Interviewer: The target is the putative tail fiber protein gp53-like C-terminal domain-containing protein from Enterobacteriaceae.

Target sequence: MTLTPVGNFNAQVLGGVTYYTHYYRVNFPRQFPNAQIATLATLASYSFSTQASMAGKSLATHRDTDSGTDVSRTRFTVAYTTPNLGETPTLHFEAIGY

Starting minibinder: RIYIIFGFQNLDKNMSPETKKYIKDIFRIVKVGKINLYYEKGIISKEEREWMIETLDEMLKEQ

In silico complex, binder last:
């Protein structure tokens, strides 16, 4: 499974460093029959790299709703902020729905 | 009916196939254990349990 980019990134300068917020869609392998209630996601690293490999990075989840279509049954979006433009996160998630 | 989808995305592409398999196997053991606990507690039905395990296995195939 790959992350699907959504829209444009946003940039913000904090303490002399530019941070880029990217938006990626994560599609479920099956859709919820009715609706998504909530999704939790977290950044993960499986490398033996130092703590610095995660420095300045954060992740937030968004429950997707699109005009006229309930897309939350099929996917969610993450907002991934990193100093590295175009970087994709490694993440784990749990989604709850009905 | 309540459903939970467990997953991960974008495993390190430089990770060996053996390491990926190990991580997938552990992930499955943990999440199936959680699903089974919910079934044992009466929180989910037999059908809900089956749906969640099948969905987990589909997710694991995609990685």
């Amino acid at each position: 499974m790959t992350l699907t980019p959504v829209g444009n990134f946003n940039a913000q300068v904090l303490g002399g460093v530019t941070y880029y917020t990217h938006y990626y869609r994560v599609n479920f392998p099956r859709q919820f029959p009715n609706a998504q209630i909530a999704t939790l996601a977290t950044l993960a690293s499986y490398s033996f790299s130092t703590q610095a490999s995660m420095a300045g990075k954060s992740l937030a989840t968004h429950r997707d709703t699109d005009s006229g279509t309930d897309v939350s049954r099929t996917r969610f979006t993450v907002a991934y902020t990193t100093p590295n433009l175009g970087e994709t996160p490694t993440l784990h998630f749990e989604a709850i729905g009905y | 009916r309540i459903y939970i989808i467990f997953g991960f995305q974008n495993l390190d592409k430089n990770m060996s196939p053996e390491t990926k398999k190990y991580i997938k196997d552990i992930f499955r053991i943990v999440k199936v254990g959680k699903i089974n606990l919910y079934y044992e507690k009466g929180i989910i039905s037999k059908e809900e349990r089956e749906w969640m395990i099948e969905t987990l296995d589909e997710m694991l195939k995609e990685q």

Designer: All structures and binding effects here are predictions from modelled interfaces, not measurements.

Interviewer: What does Q9Y do in the binder's first strand?

Designer: It is predicted to leave binding about the same, so the starting design remains the reference, the best so far. Tyrosine keeps the backbone hydrogen bond to target Leu91, while its side chain trades contact with that residue for target Phe93.

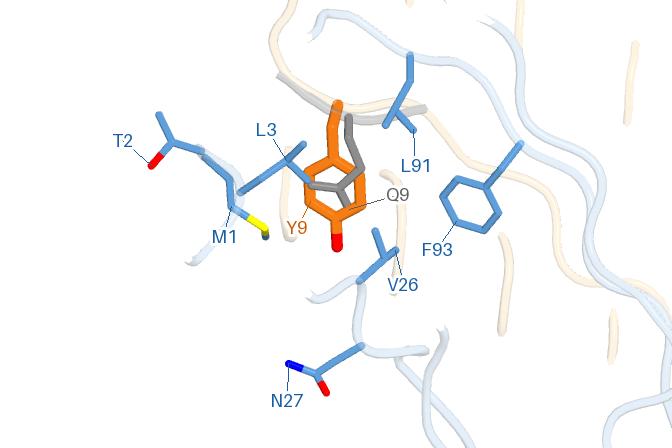
Q9Y, with the old side chain gray, the new one orange, and target residues including Met1, Leu91 and Phe93 blue. These views use one predicted model apiece and draw its polar contacts as dashes; the text counts only contacts that most of the models share.

Interviewer: And D12E, in the following loop?

Designer: Expected affinity hardly moves, so the reference stays. Aspartate has no steady partner, and the longer glutamate only grazes target Ser45, Tyr46, Ser47 and Thr90.

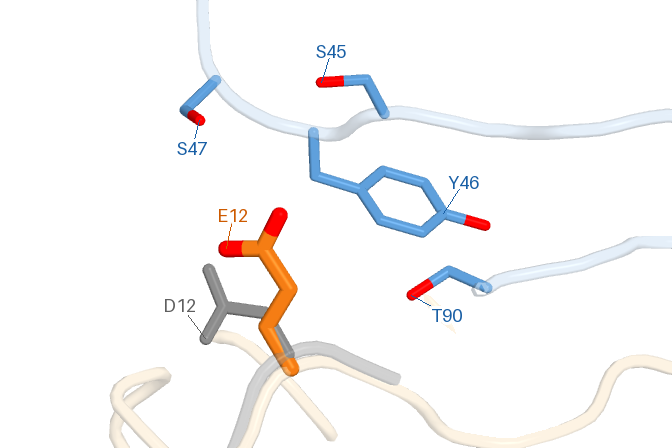
D12E near target Ser45, Tyr46, Ser47 and Thr90.

Interviewer: What about E62L, near the binder's C-terminus?

Designer: The complex is predicted to be about as stable, and the replacement is dropped. Glutamate's backbone hydrogen bond and packing with target Met1 give way to a faint contact. Binder Met59 now meets target Phe93, which may compensate.

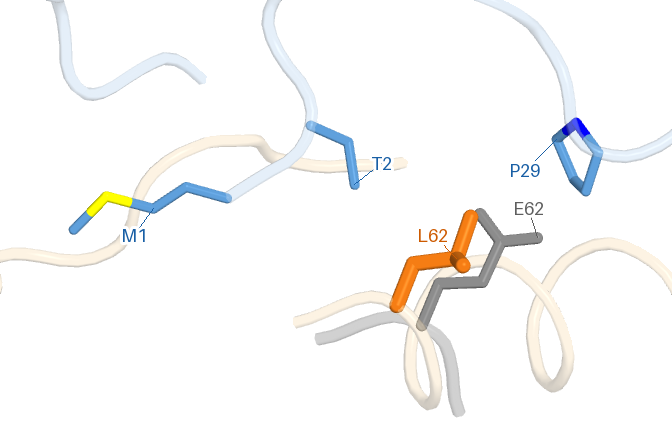
E62L near target Met1, Thr2 and Pro29.

Interviewer: How does Q9E fare?

Designer: Predicted binding is essentially unchanged, so glutamine stays. Glutamate keeps the same contacts with target Met1, Leu3, Val26 and Leu91, including the backbone bond, and its charge seems tolerated.

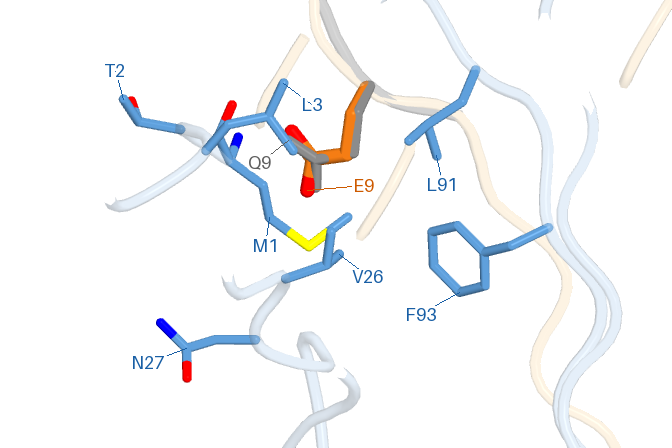
Q9E near target Met1, Leu3, Val26 and Leu91.

Interviewer: And I5A, in the same strand?

Designer: It is expected to reduce affinity and is discarded. Binder Ile5 rests against target Phe28 and Phe32 and shares a backbone hydrogen bond with target Ala95. The mutant cannot be placed reliably, but alanine is probably too small to cover that aromatic patch.

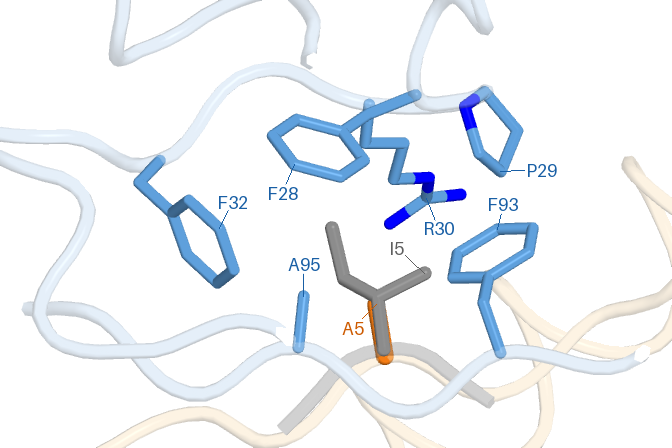
I5A near target Phe28, Phe32 and Ala95.

Interviewer: What happens with F8L, further along the strand?

Designer: It is predicted to improve binding and becomes the reference. Leucine keeps phenylalanine's contact with target His92 and adds target Tyr46. Binder Ile5, Gln9 and Met59 also reach target Phe93, though Gln9 leaves target Met1 and Leu3. The smaller hydrophobic side chain may let the strand settle differently in this background.

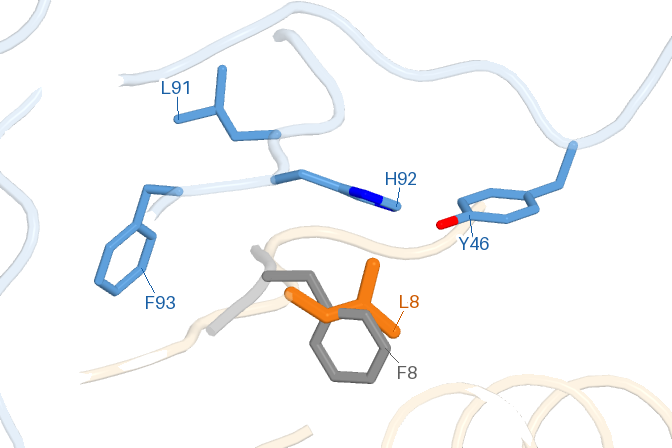
F8L near target Tyr46 and His92.

Interviewer: What does D12E do on this reference?

Designer: It has little predicted effect on affinity and is left out. Neither acidic side chain finds a lasting target contact.

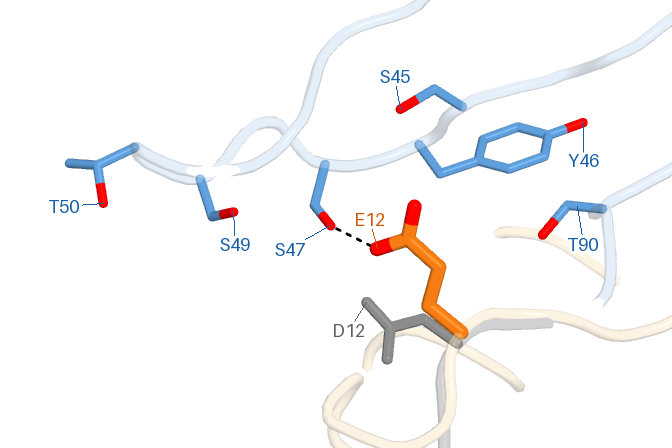
D12E near target Tyr46, Ser47, Ser49 and Thr90.

Interviewer: And L8S?

Designer: It is predicted to destabilize the complex severely, so leucine stays. The mutant's position on the target is uncertain, but a small polar serine presumably cannot replace leucine's packing against target Tyr46 and His92.

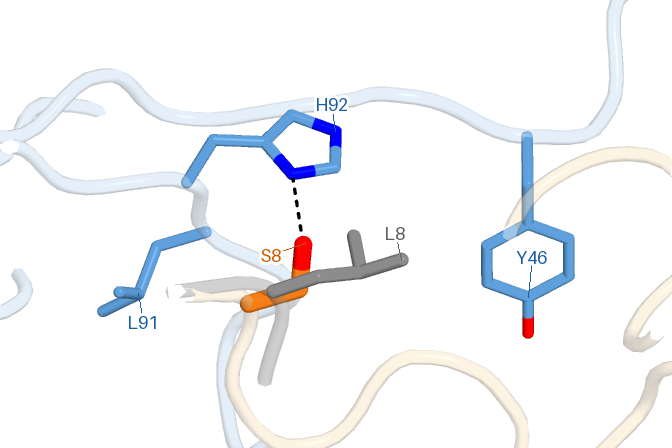
L8S near target Tyr46, Leu91 and His92.

Interviewer: What about G7V+L8T?

Designer: The pair is expected to reduce affinity sharply and is rejected. In the reference, binder Gly7 pairs its backbone with target Phe93, and binder Leu8 meets target Tyr46 and His92. The mutant has no dependable bound arrangement. Valine might crowd the strand and threonine might pack poorly, but their effects cannot be separated.

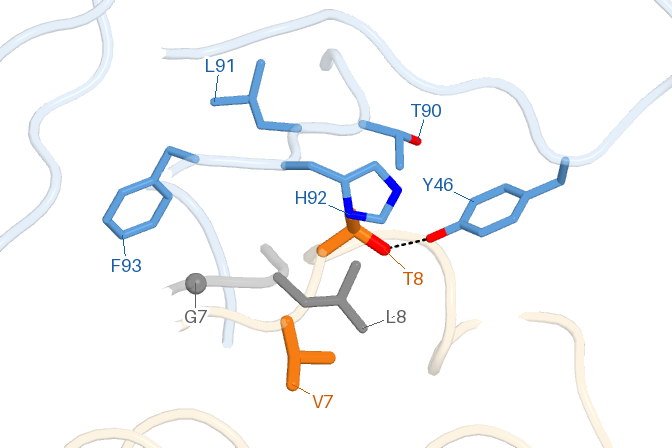
G7V+L8T near target Tyr46, His92 and Phe93.

Interviewer: How about R1N, at the binder's N-terminus?

Designer: It is expected to enhance affinity and is carried forward. Arginine and asparagine both merely brush target Gly97 and Tyr98, so the contacts do not explain the gain.

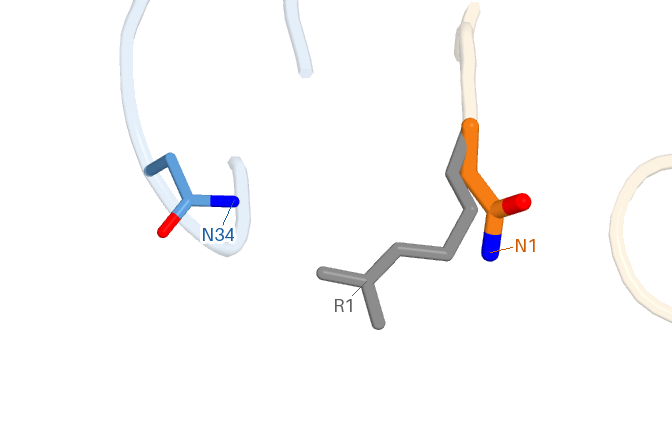
R1N near target Asn34.

Interviewer: And L11A, in the loop after the strand?

Designer: It is predicted to stabilize the complex, giving a new reference. Leucine only skims target Tyr46 and Thr90, whereas alanine sits against target Thr88 and hydrogen-bonds through its backbone to Thr90. Binder Gln9 gains packing with target Leu91. Binder Asn10 moves onto target Tyr46, giving up target Leu3 and its hydrogen bonds to target Thr88 and Pro89. Less bulk may allow the loop to reseat itself.

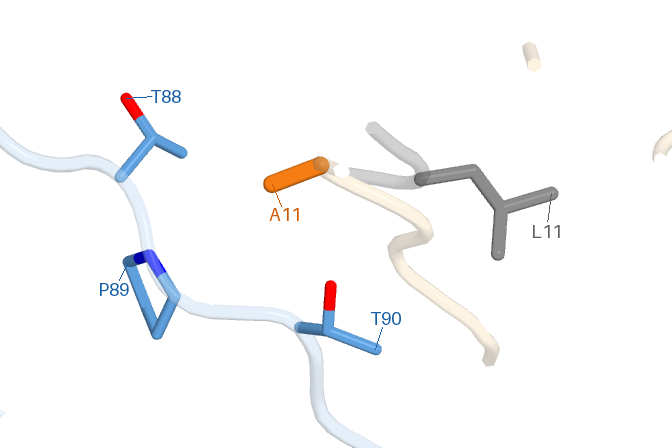
L11A near target Thr88, Pro89 and Thr90, with the old binder laid onto the new pose.

Interviewer: What does the reversal L8F do?

Designer: Predicted binding is about level, and leucine is retained. Phenylalanine keeps target His92 but loses target Tyr46. Binder Ala11 leaves target Thr88, while binder Glu62 gains packing with target Met1. Leucine's earlier advantage therefore seems to depend on the surrounding sequence.

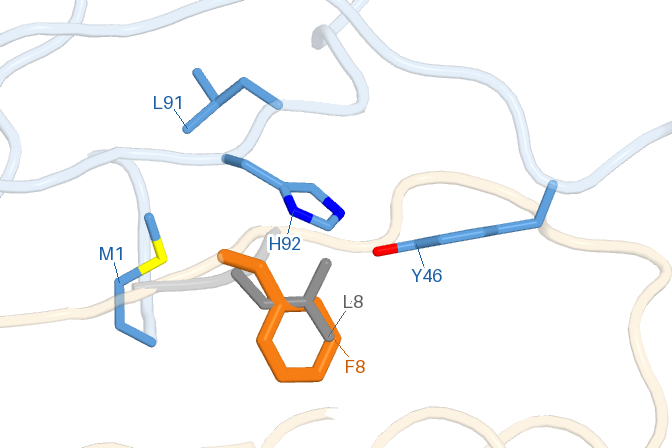
L8F near target Tyr46, Leu91 and His92.

Interviewer: And T55W, in the binder's second helix?

Designer: It is predicted to impair binding greatly and is dropped. Threonine lies against target Pro29 and Arg30. Tryptophan trades Pro29 for target Phe32, and binder Trp51 loses its contact with Arg30. The large ring probably disturbs how the helix fits this target loop.

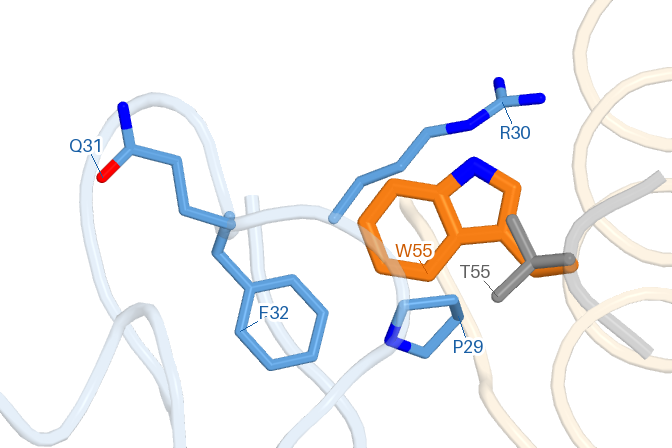
T55W near target Pro29, Arg30 and Phe32.

Interviewer: What about I23V, in the first helix?

Designer: This mutant is expected to reduce affinity substantially, so isoleucine stays. Both side chains touch target Tyr46, and the contacts alone do not account for the loss. The missing carbon may loosen packing there or within the binder.

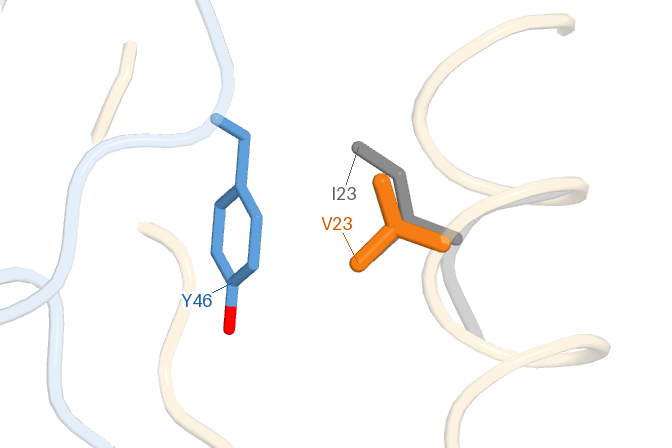
I23V near target Tyr46.

Interviewer: How does the loop replacement N10L fare?

Designer: The complex is predicted to be similarly stable, and the reference holds. Asparagine and leucine both lean on target Tyr46, with no evident benefit from the added hydrophobicity.

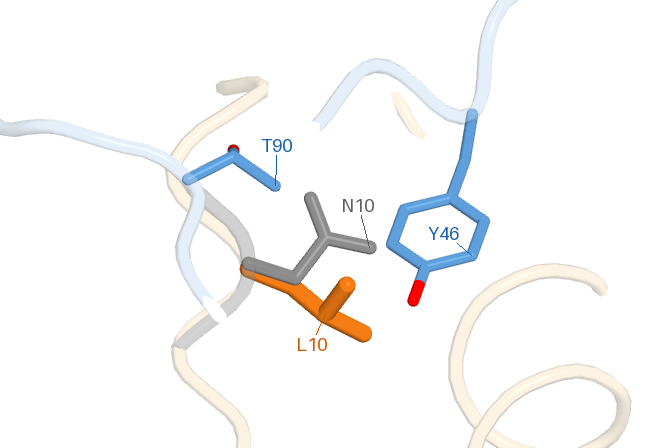
N10L near target Tyr46 and Thr90.

Interviewer: And I5Y?

Designer: It is predicted to destabilize the complex strongly and is discarded. Isoleucine nestles among target Phe28, Phe32 and Phe93, while the tyrosine mutant yields no trustworthy placement. Taken with I5A, this suggests a hydrophobic site that alanine underfills and for which tyrosine is too bulky or polar.

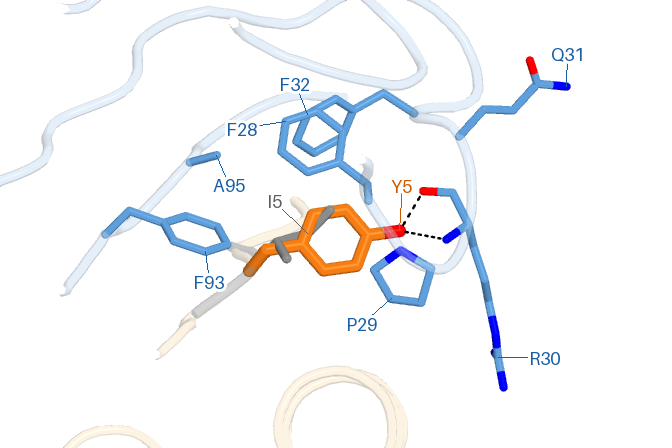
I5Y near target Phe28, Phe32, Phe93 and Ala95.

Interviewer: What happens with Q9Y+D12E?

Designer: Together they are predicted to improve binding, and both enter the reference. Binder Tyr9 keeps glutamine's contacts with target Leu3 and Leu91 and extends to target Met1 and Thr2. Where aspartate only grazes target Ser47 and Thr90, binder Glu12 lies against target Tyr46 and hydrogen-bonds to its backbone. Binder Glu62 also gains packing with target Met1.

Each replacement alone is neutral on earlier references. Their longer reach may pay off only together, or only with the rearranged loop, so neither can take sole credit.

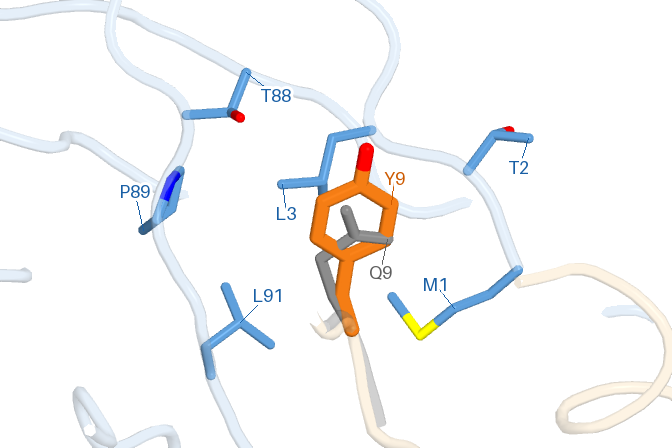
Q9Y near target Met1, Thr2, Leu3 and Leu91.

Interviewer: And I2Q, just before the strand?

Designer: Expected affinity is much the same, so isoleucine remains. Either side chain makes only glancing contact with target Ile37, Ile96, Gly97 and Tyr98, which suggests a peripheral position.

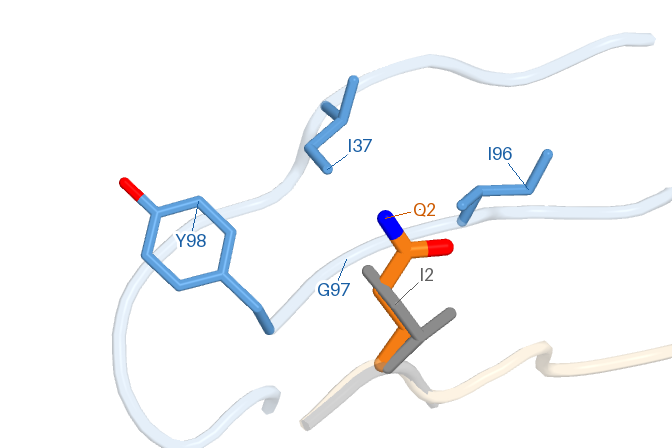
I2Q near target Ile37, Ile96, Gly97 and Tyr98.

Interviewer: Which design comes out best overall?

Designer: The one carrying R1N+F8L+Q9Y+L11A+D12E. It is predicted to bind far better than the starting design, and its interface is modelled with confidence.

Final sequence: NIYIIFGLYNAEKNMSPETKKYIKDIFRIVKVGKINLYYEKGIISKEEREWMIETLDEMLKEQ

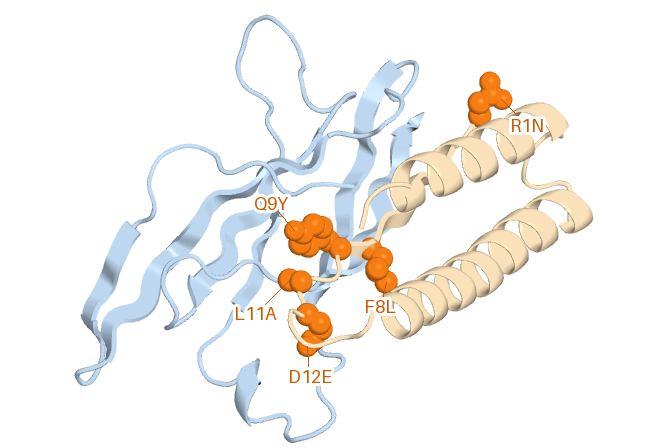
The final complex, with the target pale blue, the binder pale orange and the side chains that differ from the start as orange spheres.

Interviewer: What does this target want from a binder?

Designer: The predictions favor a strand that pairs with the target's own, with backbone hydrogen bonds from binder Tyr3, Ile5, Gly7 and Tyr9 to target Gly97, Ala95, Phe93 and Leu91, respectively. On that binder strand, they favor isoleucine at position 5 among the target's phenylalanines, and a sizeable hydrophobic residue, leucine or phenylalanine, at position 8 against target His92. In the adjoining binder segment they favor a small Ala11, with Tyr9 and Glu12 together. Asn1 is also preferred in the binder, for unclear reasons.

Around the strand, target Tyr46 gathers binder Asn10, Glu12, Met15 and Ile23. Binder Lys31 and Lys34 form salt bridges with target Glu94, as binder Glu54 and Glu58 do with target Arg30, although no mutant tests those pairs.

The predictions argue against alanine or tyrosine at binder position 5, serine at 8, the G7V+L8T pair, valine at 23 and tryptophan at 55. At these closely packed sites, they appear to favor a side chain that fits over one that is simply larger or smaller.